# Side-chain replacements in a nanobody against a HicA toxin

The target was a bacterial HicA family toxin from a type II toxin-antitoxin system.

Target sequence: MTSRQVRRVLAKAGWRVDRQQGSHVMLVRGDGTGLVVVPDHPGDLRPGTVRAILKQAGLTPDEFNRLRRE

Starting nanobody, numbered sequentially along the chain: QVKLEESGGGSVQTGGSLRLTCAASGRTSSIIILGWFRQAPGKEREFVSGIAVKFDLTGYADSVKGRFTISRDNAKNTVDLQMNSLKPEDTAIYYCAALVHDRDDDDDEMYYYWGQGTQVTVSS

Co-folded model of the target and the binder:
Amino acid sequence: MTSRQVRRVLAKAGWRVDRQQGSHVMLVRGDGTGLVVVPDHPGDLRPGTVRAILKQAGLTPDEFNRLRRE
Amino acid sequence: QVKLEESGGGSVQTGGSLRLTCAASGRTSSIIILGWFRQAPGKEREFVSGIAVKFDLTGYADSVKGRFTISRDNAKNTVDLQMNSLKPEDTAIYYCAALVHDRDDDDDEMYYYWGQGTQVTVSS
């Protein structure tokens, strides 16, 4: 999955971009809770990077895949 | 290689306060977020609070917002978690966590380093 694809799924879970500095996109939830970092670089993110993002977002792989299909 | 050392855990009564400290050492320039997770018995490890160190942006879990305050000392690479108005539901092992993005090696990947954890117990 690319950075854009991951960020699209996170948006469905209520995450929004707060700011970006260099290759790091910072996301917060709409109520100002949480903190997620997504790298912004070309190509697919490594599986370990995706797992770290999901841990930050409090999403299981099943929840993520469900959102991805919507 | 980042090393995380936690201190400040313990037992308090409901309504009490504790202050946790985490010191990061090693390749600290790779740290994106320094903060805290917690794990109660039979539950998944959950985000509590963190600071995006280069952006000075803080985040809190909904369950602790308004009661917990995270702060950091740039000179020492430490973060403190001030926990006020503690409840029995806050009882958990608290882990310092460092999210790193290592782009120096063959792998461009983000991952967590974890502390060993410190027990926080809140009695009624």

All structures and outcomes below were predicted by computation, and none was measured in an experiment.

## A to L at position 52, G to Q at 59, Y to N at 112

Introduced into the binder, A to L at position 52, G to Q at 59 and Y to N at 112 severely compromised predicted affinity. In the starting design, which remained the baseline, binder A52 lay against target M26, binder G59 grazed target G34 and L35, and binder Y112 rested on the target's helical K55 and Q56. The mutant could not be placed reliably on the target. Crowding at 52 or loss of the ring at 112 might have contributed, but the effects were inseparable.

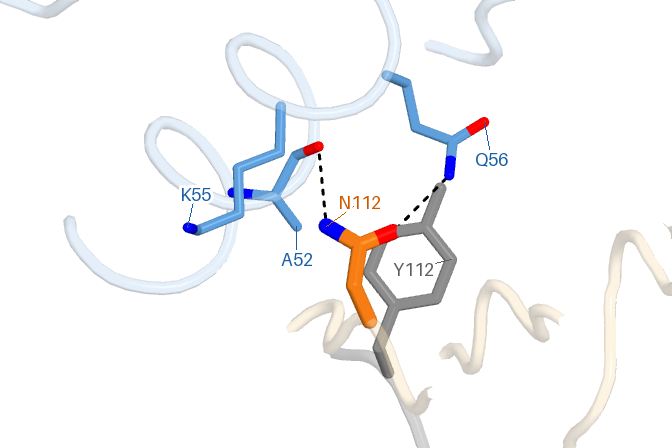
Y to N at position 112 near target A52, K55 and Q56, with the old side chain gray, the new one orange and target residues blue. In every panel, a dashed line is a polar contact in that particular model; the description keeps to bonds found in a majority of the models.

## S to D at position 29

Evaluated next, the mutant with S to D at position 29 was predicted to bind about as strongly as the baseline. Neither side chain at this CDR1 position made lasting contact with the target, so the added charge probably had little to act on. Serine stayed.

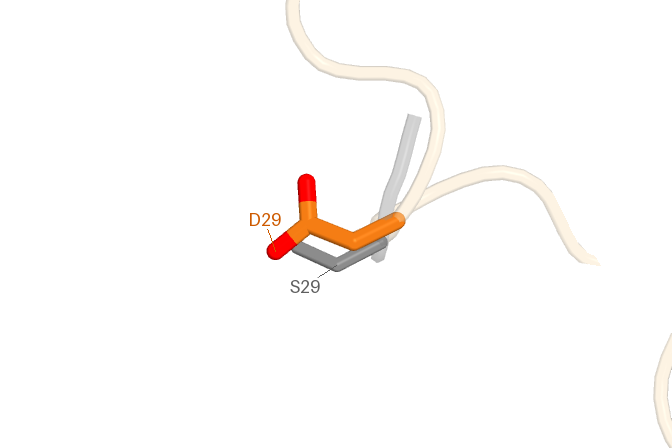
S to D at position 29, with no target residue close enough to be drawn.

## I to V at position 51, E to L at 109, Y to T at 112

For I to V at position 51, E to L at 109 and Y to T at 112, the prediction was a major setback. Binder I51 had only brushed target L35. In CDR3, E109 had lain against target R46, G48 and T49 and hydrogen-bonded to the G48 backbone. No credible complex emerged, and the mutant was dropped. It shared the loss of the ring at 112 with the first mutant, which was suggestive but not proof.

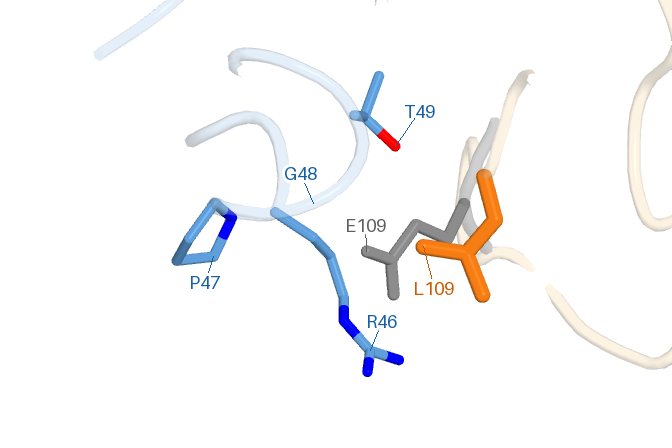
E to L at position 109 near target R46, P47, G48 and T49.

## I to R at position 32

Following I to R at position 32, the modelled complex was far less stable, with no dependable binding arrangement. In CDR1, I32 had nestled against target H24 and V37. A long, charged side chain probably fitted poorly on this largely nonpolar strand surface, and the baseline stood.

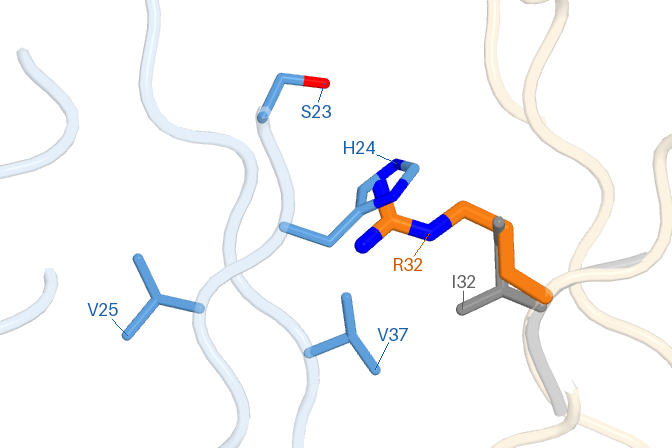
I to R at position 32, laid onto the earlier design's pose, near target S23, H24, V25 and V37.

## I to V at position 32, L to V at 57, Y to F at 112

After I to V at position 32, L to V at 57 and Y to F at 112, predicted affinity was higher, and all three entered the baseline. Binder V32 still met target H24 and V37, while V57 in CDR2 kept target M26 but gave up L35. Binder F112 retained target K55 and Q56 and added target A52, whose methyl group plausibly suited a ring without a hydroxyl.

Elsewhere, binder A52 shifted from target M26 to L35, and binder F55 gained target Q20. Binder K65 lost its hydrogen bond to the target D31 backbone, and binder M110 lost target I53. No single replacement could be credited.

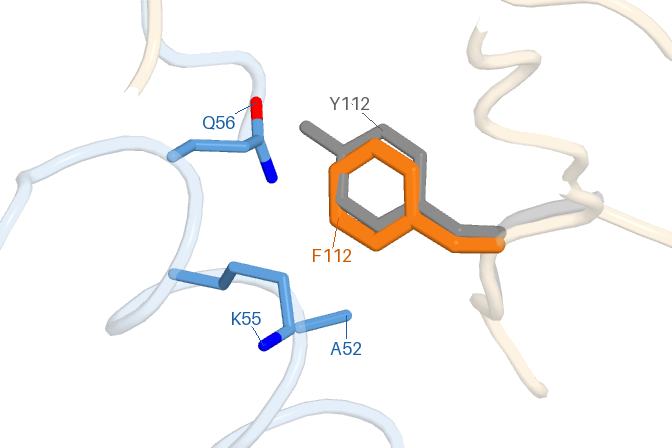
Y to F at position 112 near target A52, K55 and Q56.

## F to T at position 55, L to Q at 99, D to T at 108

With F to T at position 55, L to Q at 99 and D to T at 108, the predicted interaction was strongly disfavoured, and the mutant was discarded. Binder F55 in CDR2 had covered target R19, Q20, Q21, H24 and M26. In CDR3, L99 had leaned on target Q56, while D108 only skimmed target H41, R46 and T49. The binder's placement became uncertain, possibly because two hydrophobic contact residues turned polar together.

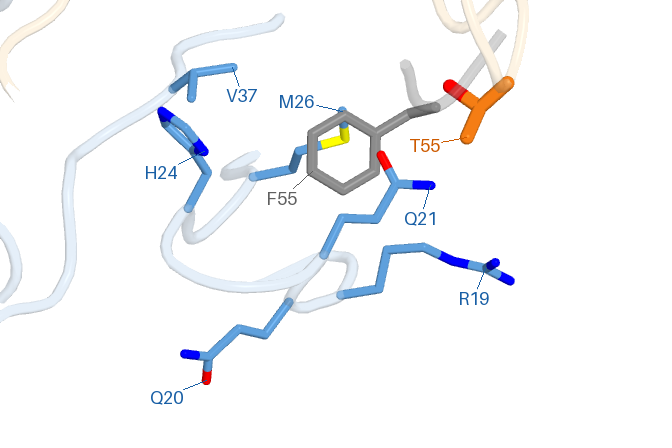
F to T at position 55 near target R19, Q20, Q21, H24, M26 and V37.

## I to K at position 51, L to R at 99, M to R at 110

Introduced together, I to K at position 51, L to R at 99 and M to R at 110 sharply compromised predicted affinity and were not kept. Binder M110 had rested among target V37, P39 and T49, with a backbone hydrogen bond to T49. No trustworthy arrangement was found. Burying charge there would probably be costly, although the new charges at 51 and 99 could also have been responsible.

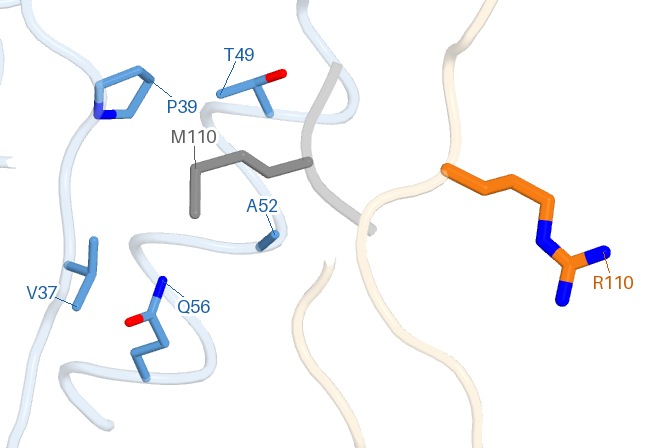
M to R at position 110, laid onto the earlier design's pose, near target V37, P39, T49, A52 and Q56.

## F to D at position 55

Evaluated alone, F to D at position 55 gave a binder predicted to bind far more weakly, without a well-defined complex. Aspartate might have paired with target R19, but it presumably could not replace the ring's broad coverage from R19 to M26. Phenylalanine stayed.

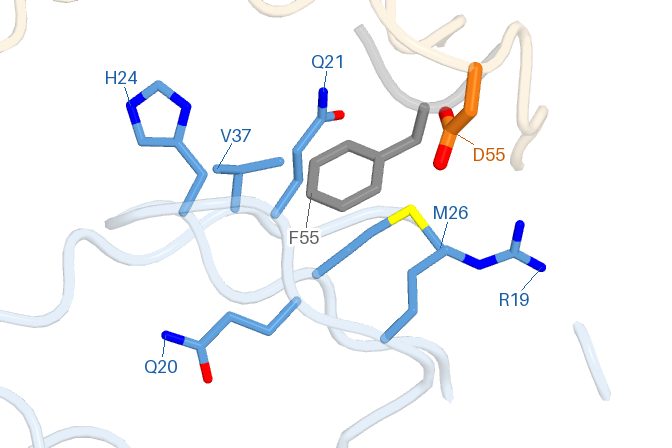
F to D at position 55, laid onto the earlier design's pose, near target R19, Q20, Q21, H24, M26 and V37.

## K to E at position 54

For K to E at position 54, the prediction was an improvement. Lysine in this CDR2 position had hardly reached target Q21 and H24, whereas glutamate settled against Q21 and hydrogen-bonded to H24. That bond, perhaps helped by a negative charge near an arginine-rich strand, was a likely source of the gain. E54 joined the baseline.

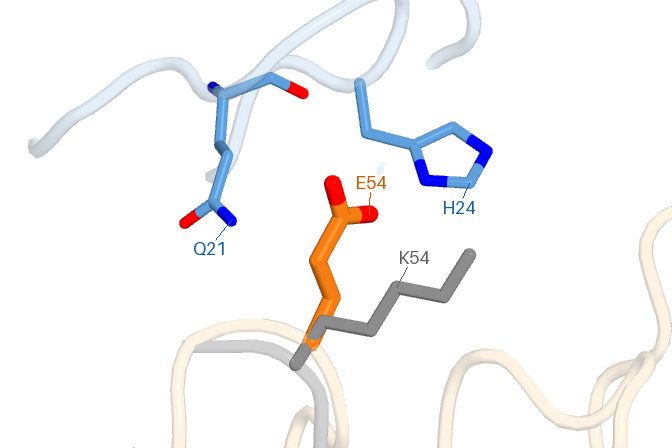
K to E at position 54 near target Q21 and H24.

## E to R at position 109

Following E to R at position 109, the modelled complex was about equally stable. Arginine still touched target R46 but lost G48, T49 and the hydrogen bond to the G48 backbone, while binder V57 gained target R19. The glutamate's contacts therefore seemed dispensable, though the baseline retained E109.

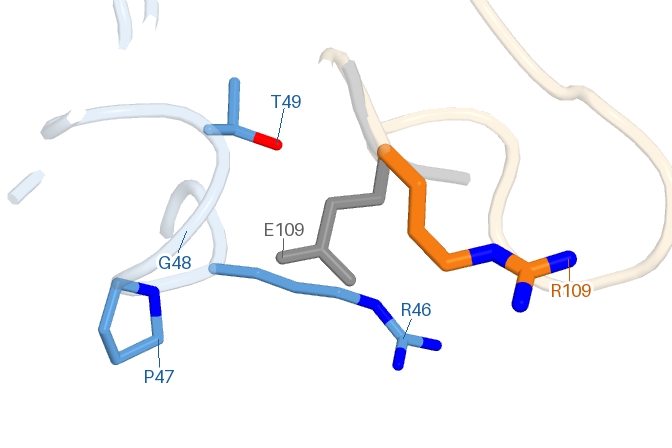
E to R at position 109 near target R46, P47, G48 and T49.

## F to D at position 55, alongside E54

After F to D at position 55 in the E54 baseline, predicted affinity was much lower. The ring's contacts with the target strands gave way to an unresolved placement, so the neighbouring glutamate apparently could not compensate. The baseline was unchanged.

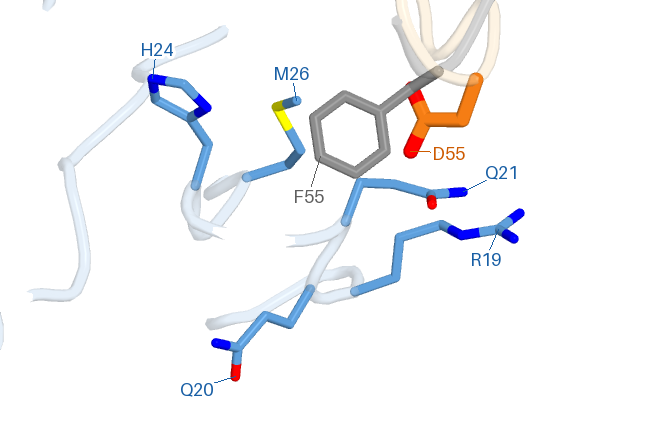
F to D at position 55 near target R19, Q20, Q21, H24 and M26.

## G to Q at position 59

With G to Q at position 59, the predicted interaction was favoured, and Q59 was carried forward. Glycine in this CDR2 position had scarcely met target G34 and L35. Glutamine lay against target M26 and L35 and hydrogen-bonded to the backbone of loop residues G32 and G34, apparently filling vacant space. Binder V57 also gained target R19, and binder D62 gained target T33. The first mutant had contained this same replacement, so its loss probably arose from the accompanying changes or the different background.

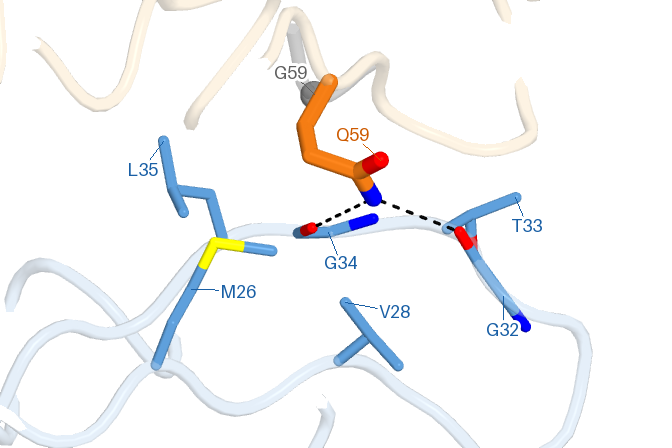
G to Q at position 59 near target M26, V28, G32, T33, G34 and L35.

## I to E at position 51, L to R at 99, E to D at 109

Introduced into the binder, I to E at position 51, L to R at 99 and E to D at 109 greatly compromised predicted affinity. The mutant had no reliable placement and was set aside. Since 109 had tolerated arginine, suspicion fell more on charge at 51, near target L35, or at 99, against target Q56. Neither was tested alone.

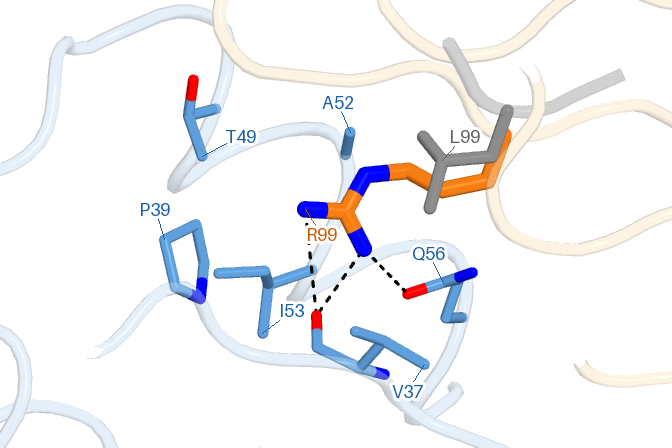
L to R at position 99 near target V37, P39, T49, A52, I53 and Q56.

## F to D at position 55, alongside E54 and Q59

Evaluated in the Q59 baseline, F to D at position 55 was predicted to weaken binding drastically and was not adopted. Again no convincing complex formed. Even with added hydrogen bonds from CDR2, the interface seemed to depend on the ring lying across target R19, Q20, Q21, H24 and M26.

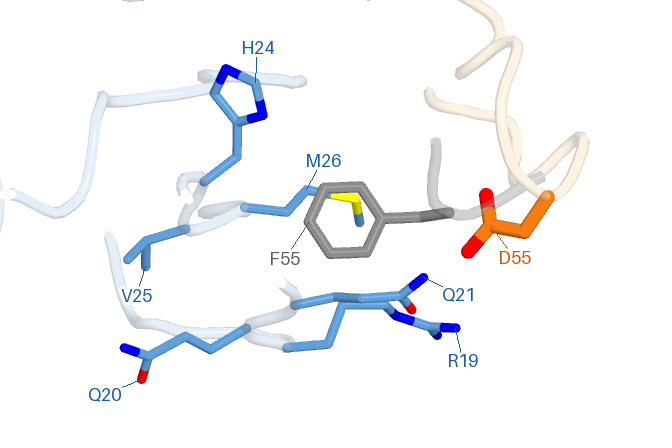
F to D at position 55, laid onto the earlier design's pose, near target R19, Q20, Q21, H24, V25 and M26.

## V to I at position 57

For V to I at position 57, the prediction was an essentially neutral change. Both branched side chains touched target R19 and M26, so the extra carbon found no new partner. Valine stayed.

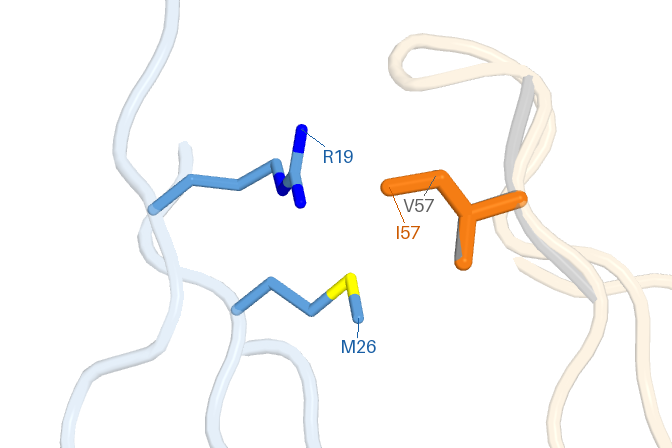
V to I at position 57 near target R19 and M26.

## E to K at position 54, R to G at 103, F to Y at 112

Following E to K at position 54, R to G at 103 and F to Y at 112, the modelled complex was much less stable. Binder K54 lost the hydrogen bond to target H24 and most contact with Q21. Binder G103 lacked the arginine's hydrogen bond to target S23, and Y112 no longer reached target A52. Elsewhere, binder F47 lost target L35, Q59 lost target M26, and Y60 lost its backbone hydrogen bond with target G34. The loosening was widespread and could not be assigned to one replacement.

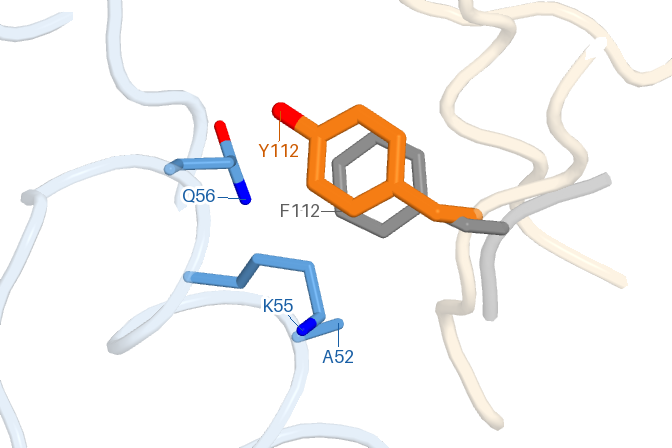
F to Y at position 112 near target A52, K55 and Q56.

## What the predictions favoured

The best design carried V32, E54, V57, Q59 and F112. It was predicted to bind far better than the starting nanobody, with a confidently modelled interface.

Final sequence: QVKLEESGGGSVQTGGSLRLTCAASGRTSSIVILGWFRQAPGKEREFVSGIAVEFDVTQYADSVKGRFTISRDNAKNTVDLQMNSLKPEDTAIYYCAALVHDRDDDDDEMYFYWGQGTQVTVSS

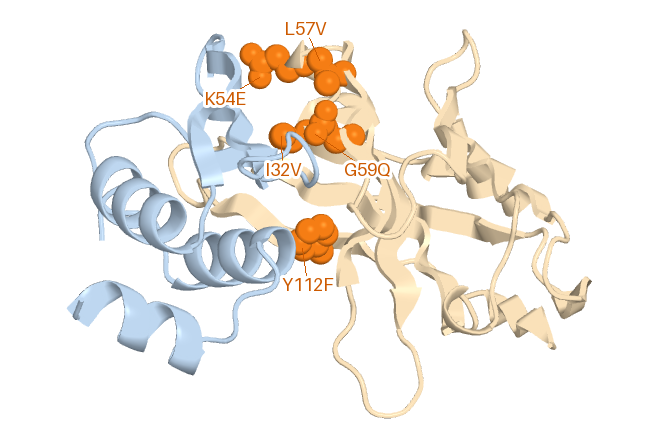
The final complex, with the target pale blue, the binder pale orange and side chains that differ from the start as orange spheres.

Against the target's strands, the predictions favoured an aromatic ring at binder position 55, with compact hydrophobic residues at 32, facing V37, and at 57, facing R19 and M26. They favoured polar groups where partners were available: binder E54 for target H24, and binder Q59 for the target's G32 and G34 backbone.

Toward the target's helical surface, the best design placed F112 against A52, K55 and Q56, L99 against Q56, and M110 among V37, P39 and T49. The support for these hydrophobic residues, and for binder R103 bonding to target S23, came only from combined replacements. Binder positions 29 and 109 each tolerated a change of charge.

The predictions argued most clearly against arginine at 32 and aspartate at 55. More tentatively, they discouraged charge at 51, 99 or 110 and small polar residues in place of the ring at 112.